Researcher: The target is an H-NS histone family protein from Rhodobacterales, and the binder is an antibody Fv.

Target sequence: MDIDLKQYSRSELLELTKQIDETMENKLKQNMKNALAEMVEVAKKHDVPFADVIEFYERKNRKKPAQVGLTYTNPNDPSQTWTGKGRRPAWVLEMLREGMTYDDMLT

Starting design: VH: QVQLVQSGAEVKKPGSSVKVSCKASGYTFDKFAISWVRQAPGQGLEWIGGIITKKGITNYNAKFQGRVTITVDKSTTTAYMELSSLRSEDTAVYFCARQNPRHGGRHMTVWGQGTTVTVSS VL: DIQMTQSPSSLSASVGDRVTITCKASQSIFDYLAWYQQKPGKAPKFLIFAASNEGSGVPDRFSGSGSGTDFTLTISSLQPEDFATYFCQQYYDDPLTFGQGTKLEIK

Backbone model:
């Protein structure tokens, strides 16, 4: 696909950029809608409500442990980090009590 | 310290629009969503909608769909809620709140001080 | 929409009393329930997520229980600073919805 960008003015290129961004956004939205519809059908195939599958996934994610070798950052103070190794810092425990998961704190 | 500071009180005429700001500070802005909730005098809390700050993805209560726009400016860590075609029943205190990401639940851990919007002729 | 019904709408109690506030959902919300405290003229303050998990800095006298449709907030020994209105909120499905509130007055 060959597009000769040199034939366009700067203002035309800015407008083209806006149109490209909008098109990409619409394609992502449609892809997400299609994926959701397929996931709903898979849940029906297994005789479970889709909402229950999502709840099952989210409960599993809430219980996911910290992983050694990753970097976790306090969302309330980015100067505080933890490697997932050893005793959990007080700020990690505080964030868990606010309902954050370990994945939510990954850098 | 973690803080949400909202713009000041507004007095509006029916049919006009209001835009309320919510300045976030003391935390990593794109790690949380922002929700907007209103409370009419003597009434309970009503969710207006929210925005995933990182991606700008909005979700609105159908009651307000078509009249509300929620946006963010990441460079100033500020969220905005604009409500158009105002009516007297839109008179309320409007709160912004920091909403946890979906994995940790969708509850509101930090609230702004509220912005009183009065709609009268 | 998921309706959240609190009871009682108001109650009076003395310092030291055990207070129980209930919240009922119109359909199962599993444990996706939060509790908030709101004092007159102030914004709500987060207390509990996932029905029973107390937030950081929440006094030990506050506890939550329940799952499915029936939920309870308990204050084990009422203190003067607990005079407030309490709201439950479901976060299982959109729109997010709140109970109508329970006003707690200190005798």
């Amino acid at each position: 696909m060959d597009i000769d960008l040199k034939q366009y003015s700067r203002s035309e290129l800015l407008e083209l950029t806006k149109q490209i961004d909008e098109t990409m956004e619409n394609k992502l939205k449609q892809n997400m809608k299609n994926a959701l519809a397929e996931m709903v059908e898979v849940a029906k195939k297994h005789d479970v409500p889709f909402a229950d599958v999502i709840e099952f996934y989210e409960r599993k994610n809430r219980k996911k442990p910290a992983q050694v070798g990753l970097t976790y950052t306090n969302p309330n103070d980015p100067s505080q980090t933890w490697t997932g190794k050893g005793r959990r810092p007080a700020w990690v425990l505080e964030m868990l009590r606010e309902g954050m998961t370990y994945d939510d704190m990954l850098t | 310290q973690v803080q949400l500071v909202q713009s000041g009180a507004e007095v509006k005429k029916p049919g006009s629009s209001v835009k309320v700001s919510c300045k976030a500070s003391g935390y990593t802005f794109d790690k949380f969503a922002i929700s907007w909730v209103r409370q009419a005098p003597g009434q309970g809390l009503e969710w207006i909608g929210g925005i995933i700050t990182k991606k700008g993805i909005t979700n609105y209560n159908a009651k307000f769909q078509g009249r509300v726009t929620i946006t963010v400016d990441k460079s100033t860590t500020t969220a905005y809620m604009e409500l158009s075609s105002l009516r007297s029943e839109d008179t309320a205190v409007y709160f912004c709140a920091r909403q946890n990401p979906r994995h940790g639940g969708r509850h509101m851990t930090v609230w702004g001080q509220g912005t009183t919007v009065t709609v009268s002729s | 929409d998921i309706q959240m019904t609190q009871s009682p709408s108001s109650l009076s109690a003395s310092v030291g009393d055990r207070v129980t506030i209930t919240c009922k959902a119109s359909q199962s919300i599993f444990d996706y329930l939060a509790w908030y405290q709101q004092k007159p003229g102030k914004a709500p303050k987060f207390l509990i997520f996932a029905a029973s998990n107390e937030g950081s800095g929440v006094p030990d006298r506050f506890s939550g229980s329940g799952s499915g449709t029936d939920f309870t907030l308990t204050i084990s020994s009422l203190q003067p600073e607990d005079f407030a209105t309490y709201f439950c909120q479901q976060y299982y499905d959109d729109p997010l919805t709140f109970g109508q509130g329970t006003k707690l007055e200190i005798k």

Where does the antibody sit?

Modeller: Across a charged target helix bearing Glu55, Glu58 and Arg59, and a patch around Pro75, Asn76 and Arg97 to Asp104. All structures and outcomes here are computed predictions, not measurements. Numbering runs sequentially along each chain, without an antibody scheme.

Researcher: What does light-chain F30D, in CDR-L1, do?

Modeller: It scores below the starting design, which remains our baseline. Phe30 rests against target Glu55, and the variant cannot be placed reliably. Aspartate probably sacrifices that packing while bringing two negative charges together.

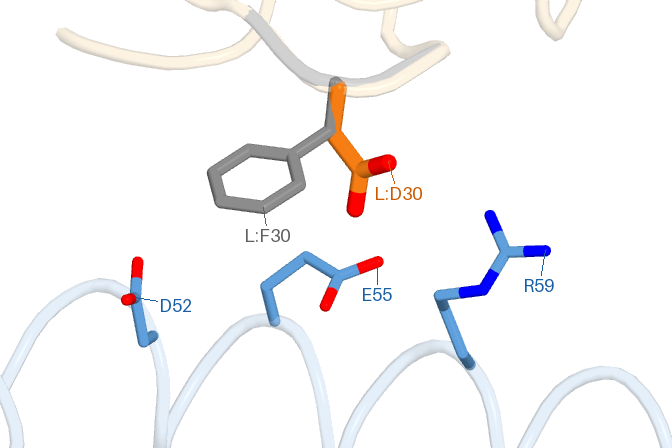
Light-chain F30D overlaid on the earlier pose, with the old side chain gray, the new one orange, and target Asp52, Glu55 and Arg59 blue. Here and below, any dashes link polar atoms that lie close in one sampled model; the discussion ignores those that don't recur across predictions.

Researcher: And light-chain E54L, in CDR-L2?

Modeller: Predicted affinity is about the same, so glutamate stays. It only grazes target Arg97, which suggests its charge contributes little, though leucine's placement is uncertain.

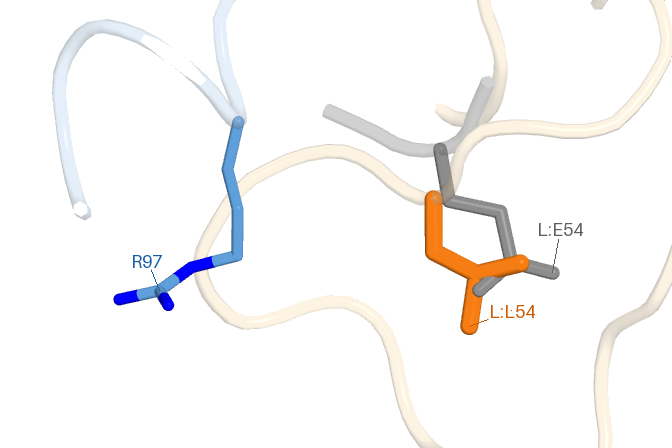
Light-chain E54L beside target Arg97.

Researcher: What about heavy-chain K31F, in CDR-H1?

Modeller: It scores about level with the baseline and is not kept. Lysine hydrogen-bonds to the backbone of target Asp104 and Leu106. Phenylalanine instead lies against target Pro75, while heavy-chain Tyr27 gains contact with target Asn76. The added packing may offset the lost bonds.

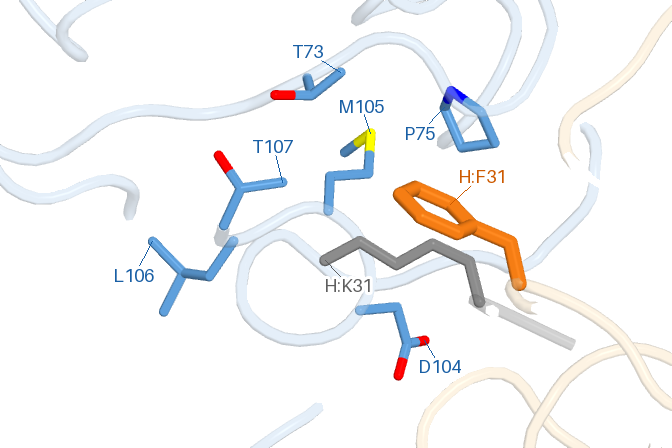
Heavy-chain K31F with target Pro75, Asp104 and Leu106.

Researcher: How does heavy-chain R102H fare, in CDR-H3?

Modeller: It is a comparable predicted binder, and the baseline stands. Arginine packs against target Glu58 and forms a salt bridge with it, whereas histidine hydrogen-bonds to target Asp104. One acidic partner seems to replace another.

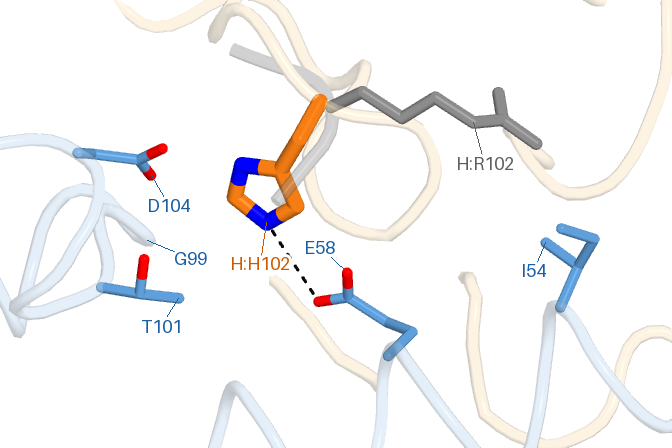
Heavy-chain R102H with target Glu58 and Asp104.

Researcher: And heavy-chain R102E?

Modeller: Predicted affinity is lower, so arginine stays. No dependable pose emerges, but glutamate cannot keep the salt bridge to target Glu58 and is probably repelled by this acidic region.

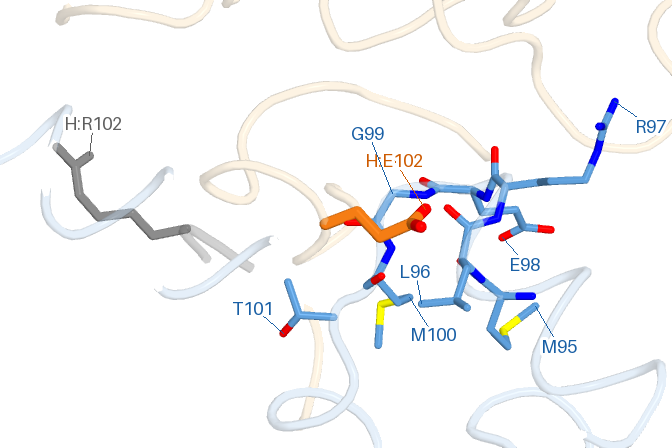
Heavy-chain R102E overlaid on the earlier pose, near target Glu98, Gly99 and Met100.

Researcher: What happens with heavy-chain G105L, in the same loop?

Modeller: It is inferior by the score and is dropped. Glycine just brushes target Gly99, and the variant's pose is unresolved. Leucine may crowd the interface or disturb a loop shape that needs glycine's flexibility.

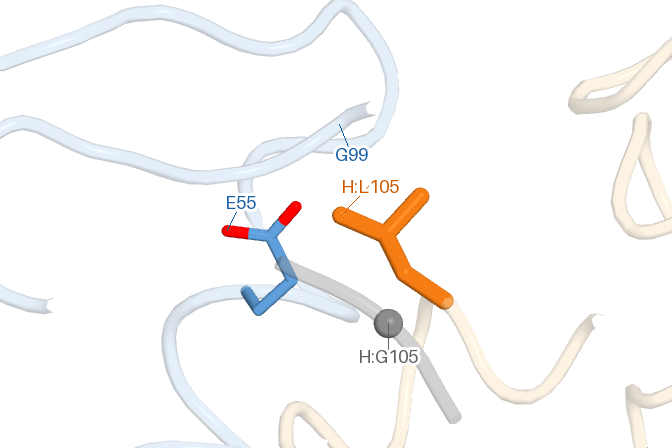
Heavy-chain G105L with target Glu55 and Gly99.

Researcher: Back in CDR-H1, what about heavy-chain K31R?

Modeller: The score is essentially unchanged, so lysine remains. Arginine keeps the hydrogen bonds to the backbone of target Asp104 and Leu106 and adds packing against Pro75. However, heavy-chain Arg102 loses its contacts with target Glu58, possibly cancelling any gain.

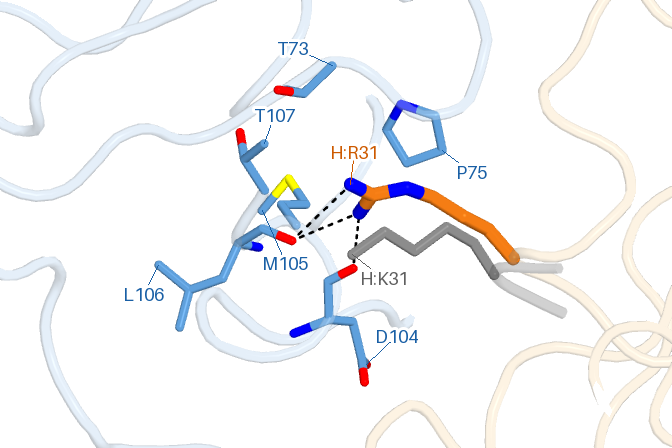
Heavy-chain K31R with target Pro75, Asp104 and Leu106.

Researcher: How does heavy-chain R98F/light-chain F30I compare?

Modeller: It is a poorer predicted binder than the baseline and is not kept. Heavy-chain Arg98, in CDR-H3, hydrogen-bonds to target Asn76 and forms a salt bridge with target Glu98, and a phenylalanine side chain can do neither. Isoleucine may also alter the packing that light-chain Phe30 makes against target Glu55. The pose is uncertain, and neither change can be blamed alone.

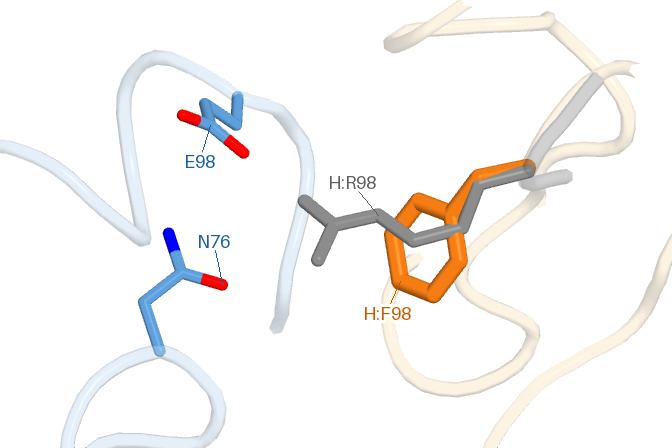
Heavy-chain R98F overlaid on the earlier pose, with target Asn76 and Glu98.

Researcher: And heavy-chain K55Y, in CDR-H2?

Modeller: This variant scores above the baseline and replaces it. Lysine has no consistent target contact, but tyrosine settles against target Leu28, and heavy-chain Ile57 now meets target Met32. Tyrosine in particular plausibly fits this hydrophobic helix surface better than the charged lysine does.

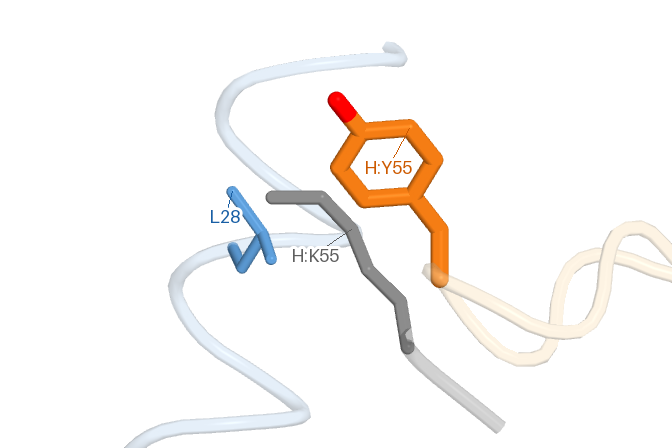
Heavy-chain K55Y beside target Leu28.

Researcher: What does light-chain S56N do, in CDR-L2?

Modeller: Predicted affinity is higher, and the change carries forward. Serine only skims target Glu94 and Arg97. Asparagine packs against Glu94 and hydrogen-bonds to its backbone, probably because the amide reaches farther.

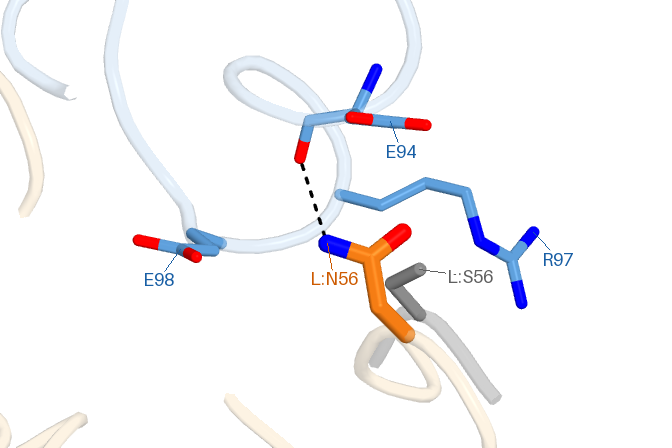
Light-chain S56N with target Glu94, Arg97 and Glu98.

Researcher: And heavy-chain T109V, in CDR-H3?

Modeller: It scores far below the baseline, so threonine stays. Thr109 lies against target Glu98, and the variant has no reliable pose. Valine is similar in size, so the hydroxyl may matter beside that charge, but packing alone does not explain so large a loss.

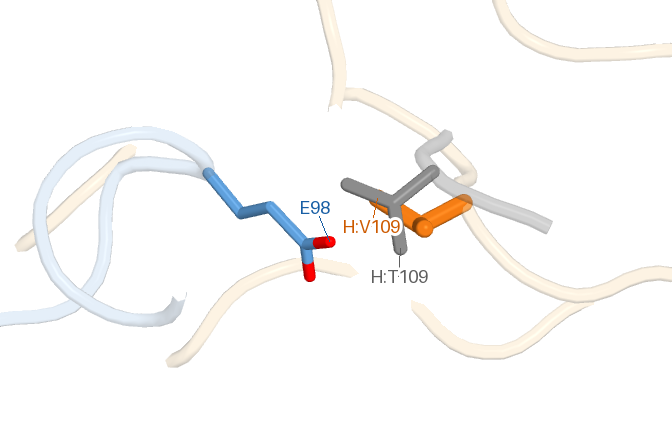
Heavy-chain T109V beside target Glu98.

Researcher: What about heavy-chain R98T?

Modeller: Predicted affinity is much lower, and arginine is retained. The variant's placement is unclear, but short, neutral threonine presumably loses both the hydrogen bond to target Asn76 and the salt bridge to target Glu98.

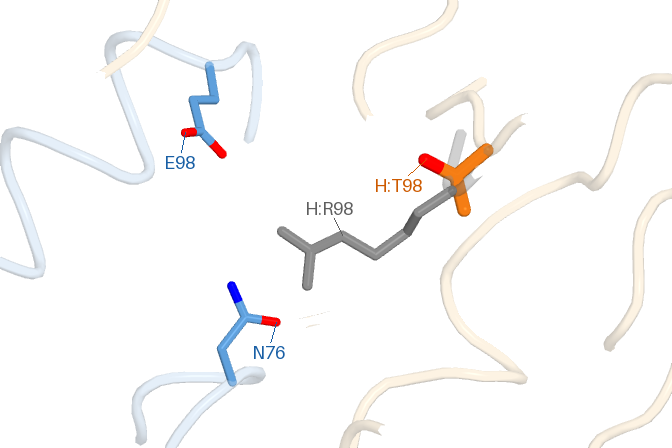
Heavy-chain R98T with target Asn76 and Glu98.

Researcher: How does heavy-chain Y55F fare?

Modeller: It is a far poorer predicted binder and is discarded. In the baseline, Tyr55 touches target Leu28 and Met32, while the variant cannot be placed with confidence. Only the hydroxyl is removed, and those packing contacts do not explain its importance.

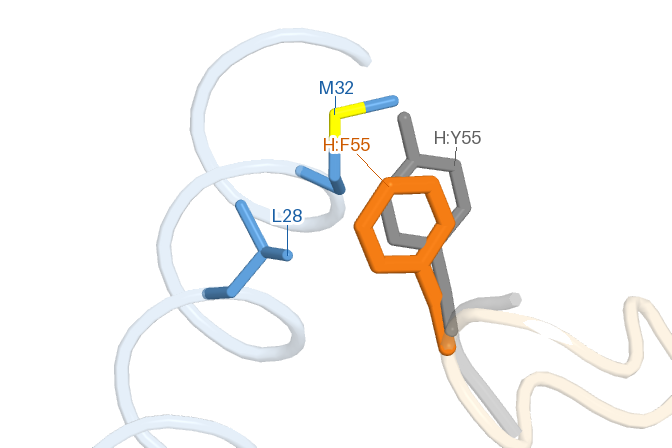
Heavy-chain Y55F overlaid on the earlier pose, with target Leu28 and Met32.

Researcher: And heavy-chain I57W/R102N, in CDR-H2 and CDR-H3?

Modeller: The pair is superior by the score and becomes the baseline. Ile57 contacts target Lys29, whereas tryptophan spans Leu28, Lys29 and Met32. Position 102 trades packing against target Glu58 for a hydrogen bond to Asp104, and light-chain Asn56 gains one to target Arg97. Heavy-chain Gly56 loses its bond to target Lys29, and heavy-chain His103 its contacts with target Asn61 and Asp104. This comparison alone credits neither change.

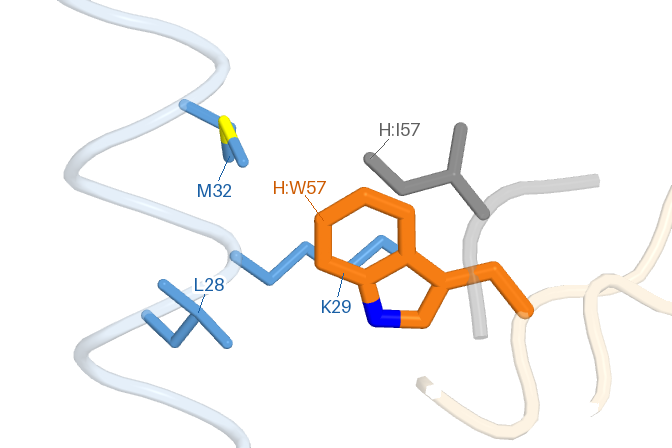
Heavy-chain I57W with target Leu28, Lys29 and Met32.

Researcher: What about heavy-chain N102R?

Modeller: It is a better predicted binder and is kept. Where asparagine hydrogen-bonds to target Asp104, arginine forms salt bridges with both Glu58 and Asp104 and bonds to the Gly99 backbone. That apparently outweighs contacts lost by heavy-chain Trp57, Asn100 and Pro101. With arginine restored, I57W is the only net change across these two variants, so tryptophan is favored too.

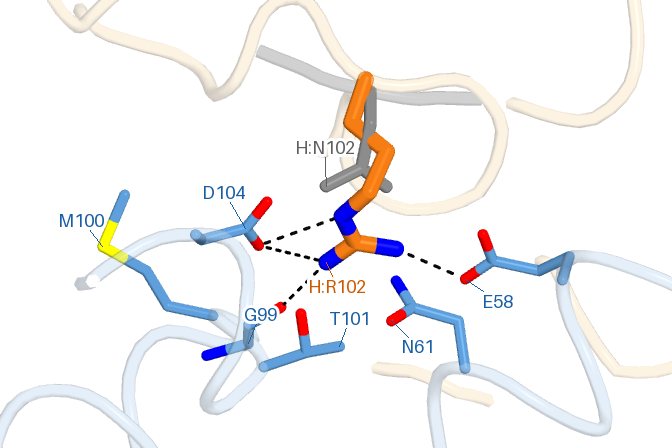
Heavy-chain N102R with target Glu58, Gly99 and Asp104.

Researcher: Which design is best overall?

Modeller: The one with heavy-chain K55Y/I57W and light-chain S56N. It scores far above the start, with moderate confidence in its predicted interface.

Final design: VH: QVQLVQSGAEVKKPGSSVKVSCKASGYTFDKFAISWVRQAPGQGLEWIGGIITKYGWTNYNAKFQGRVTITVDKSTTTAYMELSSLRSEDTAVYFCARQNPRHGGRHMTVWGQGTTVTVSS VL: DIQMTQSPSSLSASVGDRVTITCKASQSIFDYLAWYQQKPGKAPKFLIFAASNEGNGVPDRFSGSGSGTDFTLTISSLQPEDFATYFCQQYYDDPLTFGQGTKLEIK

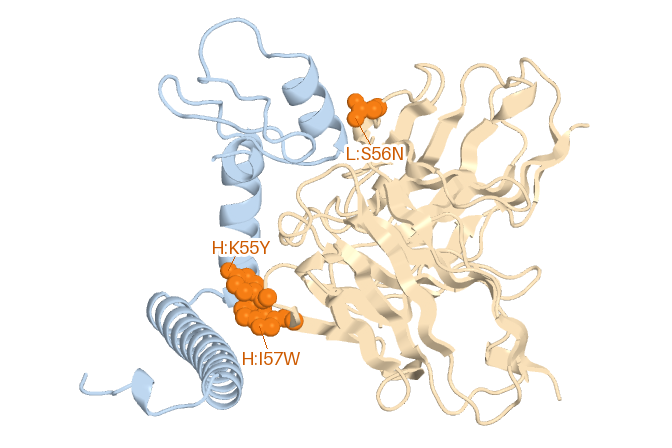
The final complex, with the target pale blue, the binder pale orange, and side chains differing from the start as orange spheres.

Researcher: What does this target want from a binder?

Modeller: The predictions favor heavy-chain arginines facing target acids: Arg98 at Glu98, and Arg102 between Glu58 and Asp104. They also favor heavy-chain Tyr55 and Trp57 against target Leu28 and Met32, and light-chain Asn56 reaching the backbone of target Glu94. Heavy-chain position 31 and light-chain position 54 tolerate the changes tried. The predictions argue against acids at heavy-chain 102 or light-chain 30, bulk at heavy-chain Gly105, and removing the hydroxyl from heavy-chain Tyr55 or Thr109.